Nanobody variants against an Agaricomycetes ferroxidase

The target was a ferroxidase from Agaricomycetes fungi, or possibly one domain of it.

Target sequence: MSKYHDLADESMDRLLESLEEIVENAEGAEDWEVDYSSGVLTLKVGEHGTYVINKQPPNMQIWLSSPTSGPKRYDYSNDNGGVWFYARDNKSLKNLLEEELKVILGNPVDVQA

Starting nanobody (VHH): EVQLVESGGGVVQPGGSLRLSCAASGFTFSSYKMYWYRQAAGIERELIAAINPNDFEYYVDSVKGRFTISRDNSENTMYLQMNSLRAEDTGLYYCARLNSMGQSYGLTDDDFSWGQGTLVTVSS

Here is the predicted structure of the unmutated complex.
């Protein structure tokens, strides 16, 4: 198995676990749903839309479609402590989701990726 | 000016090996994703392997375990080690640089800078 798939799968699993915790426990997330199947994670955030997060192996990236801010394409960066990073907006996948979900919920959340 | 020059192609028997090289110039080699494509006669170019700035490697299933992509940033050169060659590996092998570092939704010909290719022929 390639290094990309090892790291991306670990990140997608951590992401799923942390989003499940948010969906189960966060005030305001009562009608949210998270699902992960075939390398594609969906997070339904009620009336705000759906986040789609998927592996993109030929690009060696993780892609995100945000209902709020549009598409992001993350590269793994060792220089940033081992994070999935998008240079265009200077944010990691973790930071982007924490910022946007905080706005939606009104409270900070912890996202792992 | 971006330049990619492939070399190392040739004629080899089935089960044999070849090592292709792609000499790059005109850009910061270590910052770009680099790709190998091949084209058999009458067929569209097909992705074979890729390597990114973190040395992550991607291979299509038909070459996984037989081909190894690598690069040497000090020499601005990418390599493709091809082992256990088969007749269906015959084709023109292209070195390619992804022009946008992941800004494209797809990997179309216009997203790359291309070399002129090196011919690999696998025949008994």
């Amino acid at each position: 198995m390639s290094k990309y798939h090892d790291l991306a799968d670990e990140s997608m699993d951590r992401l799923l676990e942390s989003l499940e915790e948010i969906v189960e426990n966060a005030e305001g997330a009562e009608d949210w749903e998270v699902d992960y199947s075939s390398g594609v994670l969906t997070l339904k955030v009620g009336e705000h839309g759906t986040y789609v997060i998927n592996k993109q192996p030929p690009n060696m990236q993780i892609w995100l479609s945000s209902p709020t801010s549009g598409p992001k394409r993350y590269d793994y960066s060792n220089d940033n402590g081992g994070v999935w990073f998008y240079a265009r907006d200077n944010k990691s996948l973790k930071n982007l989701l924490e910022e946007e979900l905080k706005v939606i919920l009104g409270n900070p959340v912890d996202v792992q990726a | 000016e971006v330049q990619l020059v492939e070399s190392g192609g040739g004629v080899v028997q089935p089960g044999g090996s070849l090592r292709l090289s792609c000499a790059a110039s005109g850009f910061t080699f270590s910052s770009y994703k680099m790709y190998w494509y091949r084209q058999a006669a009458g067929i569209e170019r097909e992705l074979i392997a890729a390597i990114n700035p973190n040395d992550f490697e991607y291979y299509v299933d038909s070459v996984k375990g037989r081909f190894t992509i690598s690069r040497d940033n000090s020499e601005n050169t990418m390599y493709l080690q091809m082992n256990s060659l088969r007749a269906e590996d015959t084709g023109l092998y292209y070195c390619a640089r992804l022009n946008s570092m992941g800004q494209s939704y797809g990997l179309t010909d216009d997203d790359f800078s291309w070399g002129q290719g090196t011919l690999v022929t696998v025949s008994s």

The site took in the target's N-terminal helix around Y4 and L7, a helical turn at P57, P58 and N59, and strand residues including M60, Q61, R73, D75 and Y76, with loops at the edges. Every structure and binding effect described here was computed, and none was measured at the bench.

Each round made one or two swaps in the parent, the best nanobody up to that point. Numbering runs sequentially along each chain, without an antibody scheme, and residues below are the binder's unless marked as the target's.

Round 1. F56L replaced a CDR2 phenylalanine that lay against target K3, Y4, L7, M60 and Y76. Predicted binding went up sharply, and the variant became the parent. Leucine kept target K3, Y4 and L7, while K33 and A50 gained contact with target M60 and framework L47 with target P58. The smaller hydrophobic side chain probably let the neighbouring surface settle closer.

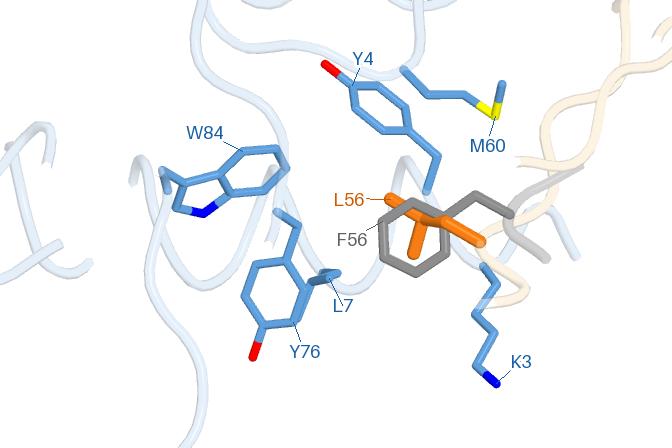
F56L beside target K3, Y4, L7, M60 and Y76, with the old side chain gray, the new one orange and target residues blue. In every panel, a dashed line is a polar contact in that particular model; the discussion ignores those that don't recur across predictions.

Round 2. N52K in CDR2 was paired with G102I in CDR3. N52 had rested on target M60, and the G102 backbone had hydrogen-bonded to target Q61. With these swaps, engagement was predicted to be badly impaired, so the parent stayed. The variant could not be placed reliably on the target. Either larger side chain may have crowded the interface.

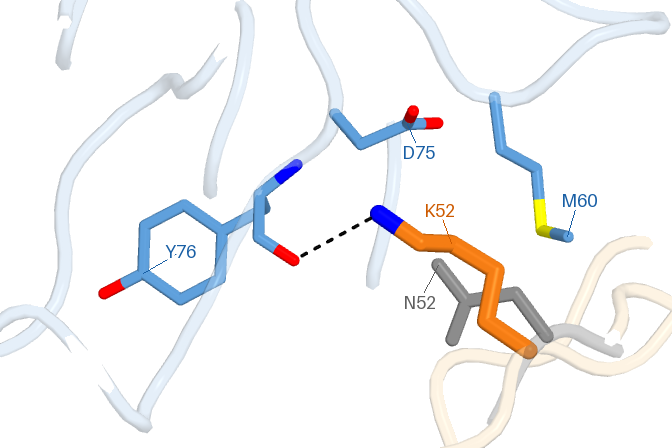
N52K with target M60, D75 and Y76.

Round 3. N54I changed a CDR2 asparagine that hydrogen-bonded to the target Y76 backbone and to target N78, which it also leaned against. Carrying it, the nanobody was predicted to be a stronger binder, and it became the parent. Isoleucine lay against target Y76, suggesting that nonpolar contact was worth more here than hydrogen bonds that water could also supply.

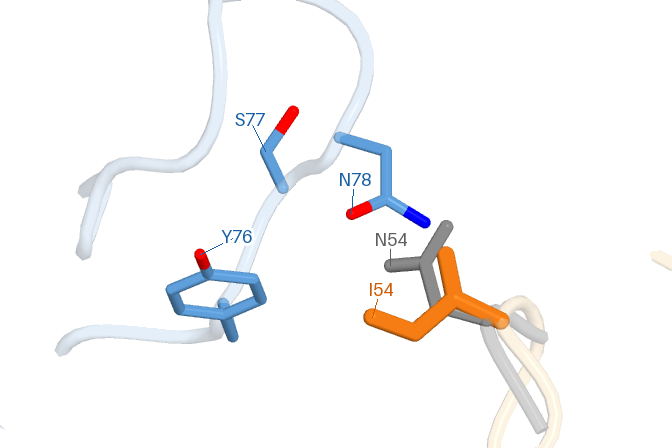
N54I with target Y76, S77 and N78.

Round 4. I54K put lysine in place of the isoleucine resting on target Y76. The modelled complex seemed far more loosely bound, and I54 was kept. Lysine only grazed target Y76. A flexible, charged side chain was probably a poor substitute for compact hydrophobic packing.

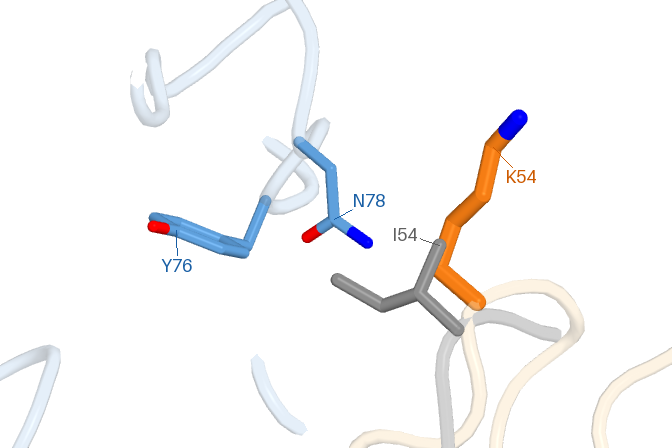
I54K with target Y76 and N78.

Round 5. Y58F in CDR2 came with L107H in CDR3. Y58 had touched target H5, P57, P58 and M60, and L107 had touched target P58 and N59. The predicted direction for binding was steeply downward, and the pair was dropped. F58 lost target H5, and H107 lost target N59. Polar histidine may have fitted the turn poorly, but this round could not separate the swaps.

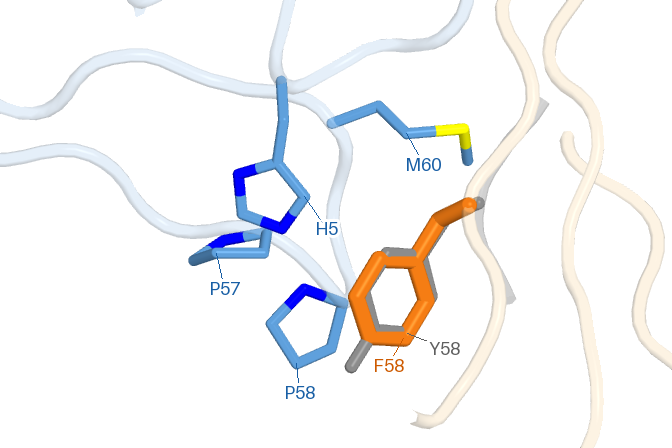
Y58F with target H5, P57, P58 and M60.

Round 6. M101N altered a CDR3 methionine with no steady target contact. Introducing it gave no real shift in computed binding, and the parent stood. Asparagine found no lasting partner either, so this side chain probably contributed little to the interface.

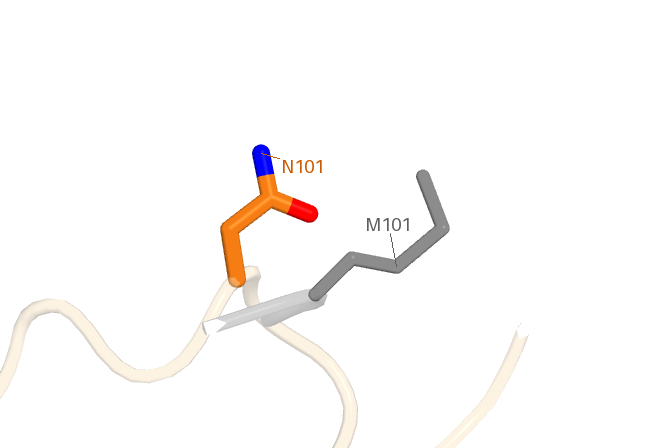
M101N, with no target residue near enough to draw.

Round 7. S100D placed a negative charge at a CDR3 position that had no persistent contact with the target. Predicted binding stayed about where it was, as did the parent. Aspartate also remained unengaged, apparently too far from any target charge to matter.

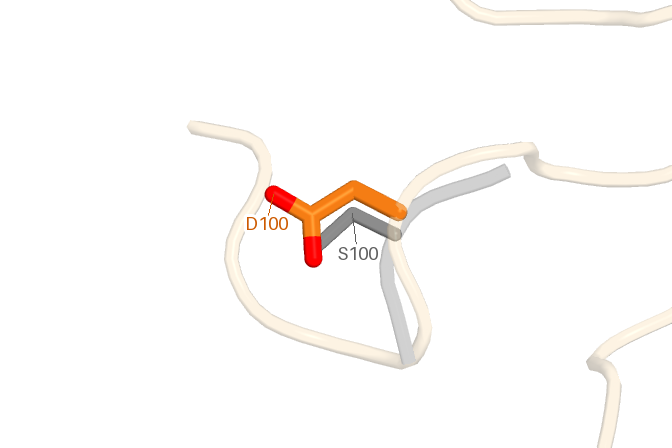
S100D, with no target residue within drawing range.

Round 8. S100D was combined with Y105G, which removed a CDR3 ring lying against target W63 and R73. Engagement was predicted to be enhanced, and both swaps entered the parent. D100 still had no steady contact, but the G105 backbone hydrogen-bonded to target N59. Since S100D alone had been neutral, Y105G was the likely contributor, perhaps because glycine let the loop bend toward the target's turn.

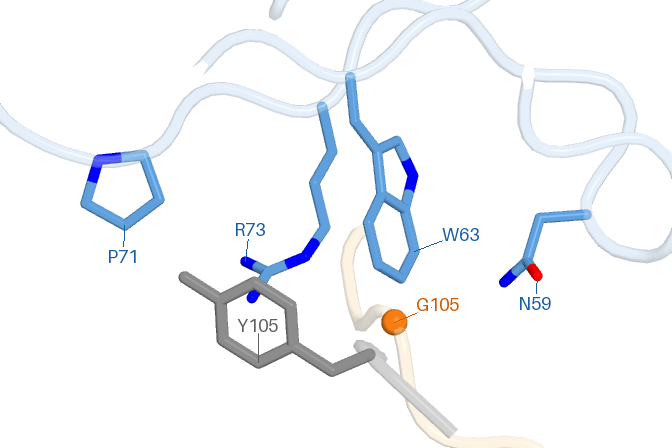
Y105G with target N59, W63, P71 and R73.

Round 9. L56K replaced the CDR2 leucine, which now sat against target S2 and L7. Carrying lysine, the nanobody was expected to be a much weaker binder, so L56 stayed. No dependable bound arrangement emerged. Burying a charge beside the hydrophobic target L7 was a plausible cost.

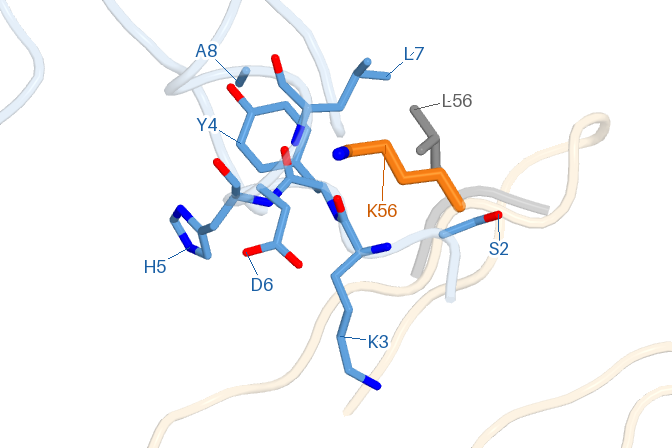
L56K, laid onto the parent's pose, with target S2, K3, Y4 and L7.

Round 10. Y59F in CDR2 was tried with S104I in CDR3. Y59 had leaned on target K3, while S104 only brushed target R73. The modelled complex seemed much more loosely bound, and neither swap was kept. F59 had no steady contact, and I104 still just brushed target R73. L56 lost target S2, and E57 lost its salt bridge to target K3. A poorer hold on the target's N-terminus may have mattered, though either swap could have been responsible.

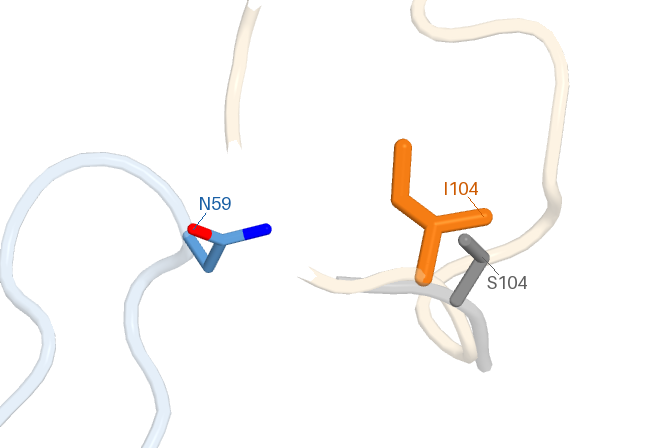
S104I with target N59.

Round 11. E57T changed a CDR2 glutamate that formed a salt bridge with target K3 and backbone-to-backbone hydrogen bonds with target S2 and Y4. Predicted binding moved in no clear direction, and the parent was retained. T57 paired with the backbone of target K3 and Y4, while Y58 gained target H5 and Y59 lost target K3. Main-chain pairing seemed to matter more here than charge.

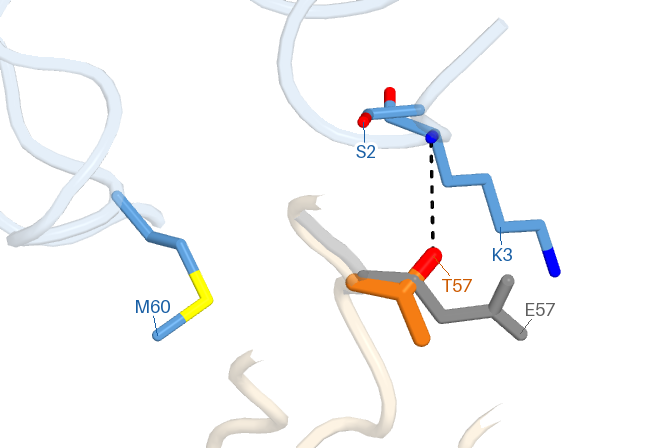
E57T with target S2, K3 and M60.

Round 12. E57T, at the position paired with the target's N-terminus, was joined by Q103G in CDR3. Q103 had skimmed target R73, Y86, A87 and R88. The pair brought no appreciable shift in computed binding and was not adopted. T57 again bonded to the backbone of target K3 and Y4, and G103 skimmed target R73 and Y86. Y59 moved from target K3 to target S2, L56 lost target S2, and G102 lost its bond to target Q61. These rearrangements apparently balanced out or cost little.

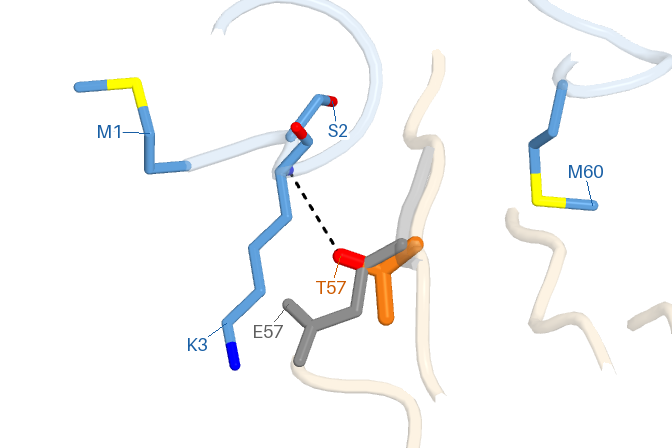
E57T with target M1, S2, K3 and M60.

Round 13. K33N in CDR1 accompanied Y58F. K33 had formed a salt bridge with target D75, hydrogen-bonded to the target N59 backbone and lain along target M60. Y58 had covered target P57, P58 and M60. Predicted binding went down sharply, leaving the parent in place. The model offered no trustworthy pose. Asparagine was probably too short to do lysine's work, and it lacked the charge, but K33N was not tested alone.

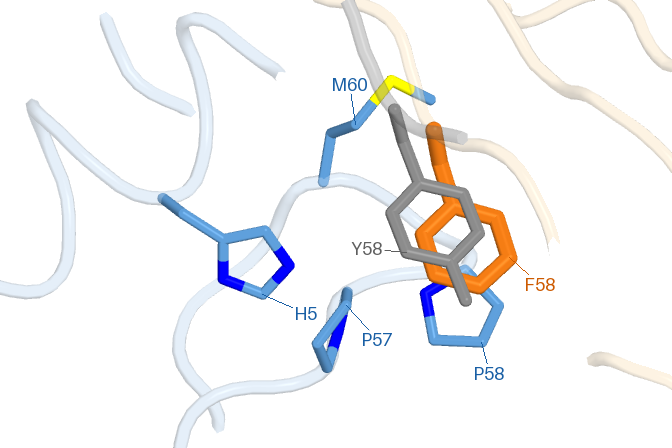
Y58F with target H5, P57, P58 and M60.

Round 14. A50L enlarged a CDR2 alanine touching target M60, and G102E replaced the glycine whose backbone bonded to target Q61. Engagement was predicted to be severely impaired, and both were discarded. L50 reached target P58 and M60, while E102 merely grazed target A87. L56 gained target M60 and Y58 gained target H5, but K33 lost target M60, and G105 and L107 lost target N59. Extra bulk at either position may have displaced CDR3.

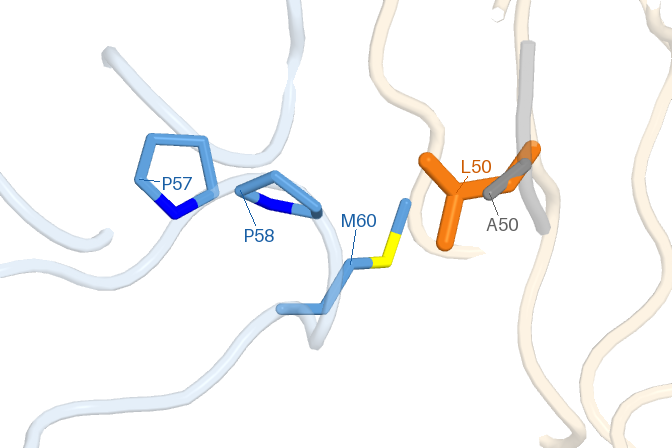
A50L with target P57, P58 and M60.

Round 15. Y58F alone removed the hydroxyl from the ring covering target P57, P58 and M60. Carrying it, the nanobody was predicted to bind much like the parent, which stayed. Phenylalanine kept those contacts, although Y59 lost target K3. The ring appeared to do the work, pointing to L107H and K33N as the likelier causes of the losses in rounds 5 and 13.

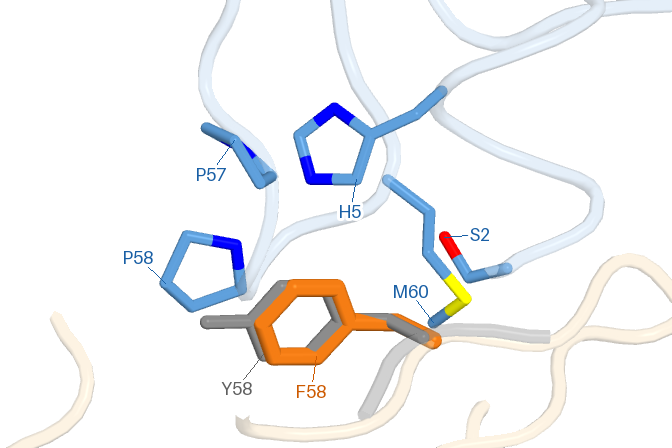
Y58F with target S2, H5, P57, P58 and M60.

Round 16. L107I moved the branch point of the CDR3 side chain seated on target P58 and N59. The modelled complex seemed far more loosely bound, so leucine remained. Isoloucine's place at the turn was reduced to contact with target N59. Backbone hydrogen bonds also disappeared from E57 to target S2, G102 to target Q61 and G105 to target N59. Branching next to the backbone probably unsettled the fit, so hydrophobicity alone seemed insufficient.

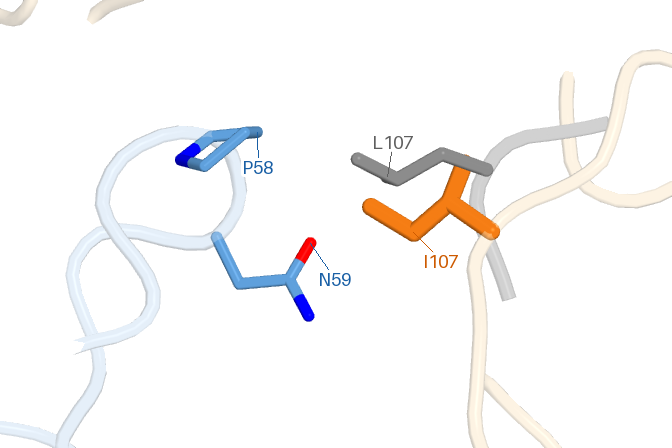
L107I with target P58 and N59.

Round 17. I51R replaced a CDR2 isoleucine in only glancing contact with target M60. The predicted direction for binding was downward, and the swap was dropped. Arginine's contact with target M60 was equally faint. The S104 backbone gained a bond to target R73, but L56 and E57 lost target S2, and Y59 lost target K3. The effect was probably indirect, through a change in CDR2 shape.

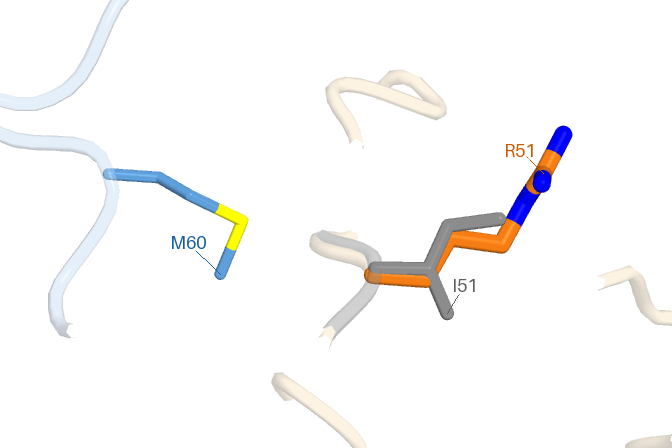
I51R with target M60.

Round 18. L56K and L107G replaced the leucines resting, respectively, on target S2 and L7 and on target P58 and N59. Introducing them gave a large decline in computed binding, and the parent was unchanged. No reliable pose was found. L56K had been enough for such a loss in round 9, so glycine's share could not be judged.

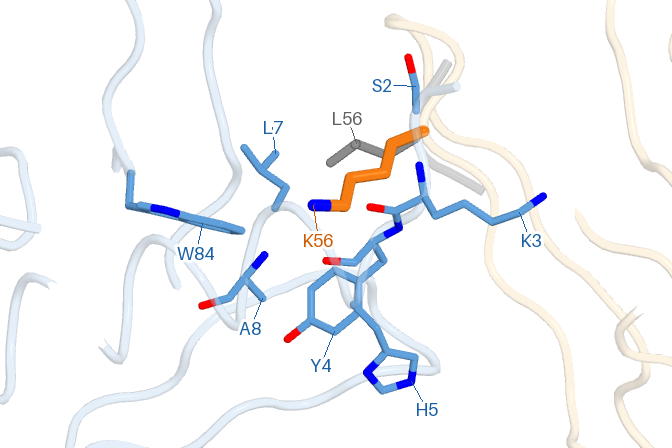
L56K, laid onto the parent's pose, with target S2, Y4, L7 and W84.

Round 19. Y58F was paired with S104I. Y58 had covered target P57, P58 and M60, and S104 had lightly touched target R73. Predicted binding went down, and neither swap was carried forward. F58 kept its contacts and added target H5, while I104 met target R88. Y59 lost target K3, and G102 and G105 lost their bonds to target Q61 and N59. With Y58F neutral alone, S104I was the likelier cause, perhaps through altering the path of CDR3.

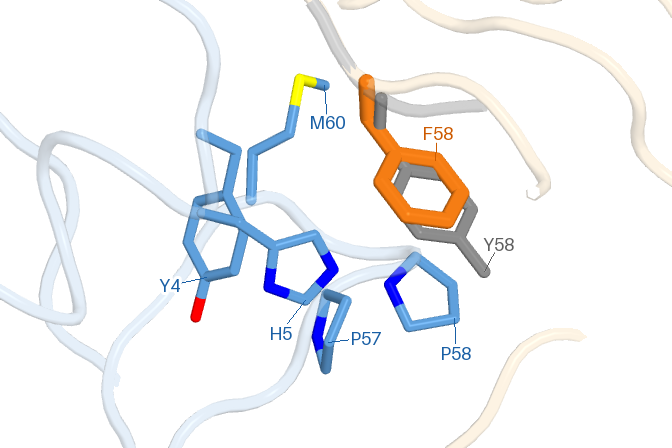
Y58F with target Y4, H5, P57, P58 and M60.

The best design overall was the parent from round 8, carrying N54I, F56L, S100D and Y105G. It was predicted to bind far better than the start, and its interface was modelled with confidence.

Final sequence: EVQLVESGGGVVQPGGSLRLSCAASGFTFSSYKMYWYRQAAGIERELIAAINPIDLEYYVDSVKGRFTISRDNSENTMYLQMNSLRAEDTGLYYCARLNDMGQSGGLTDDDFSWGQGTLVTVSS

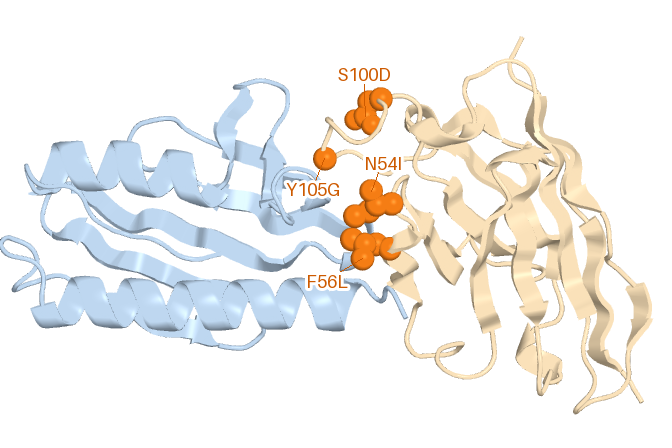
The whole final complex, with the target pale blue, the binder pale orange and side chains that differ from the start as orange spheres.

The predictions favored a close fit around the target's P57 to M60 stretch. That meant an aromatic ring at binder position 58, either tyrosine or phenylalanine, and leucine specifically at 107. Y35, L47, A50 and N52 filled out this patch, and the long, positive K33 reached across to target D75. Toward the target's Y76 and N-terminal helix, medium aliphatic side chains did best: isoleucine at 54 and leucine at 56. Position 57 seemed to work through its backbone and accepted glutamate or threonine, with Y59 alongside on target K3. In CDR3, the favored design used glycines at 102 and 105 to bring its backbone to target Q61 and N59, while positions 100, 101 and 103 tolerated the swaps tried.

The predictions disfavored lysine at 54 or 56, phenylalanine at 56, arginine at 51 and isoleucine at 107. On the weaker evidence of paired swaps, they also argued against shortening K33 or adding bulk at 50, 52, 102 or 104.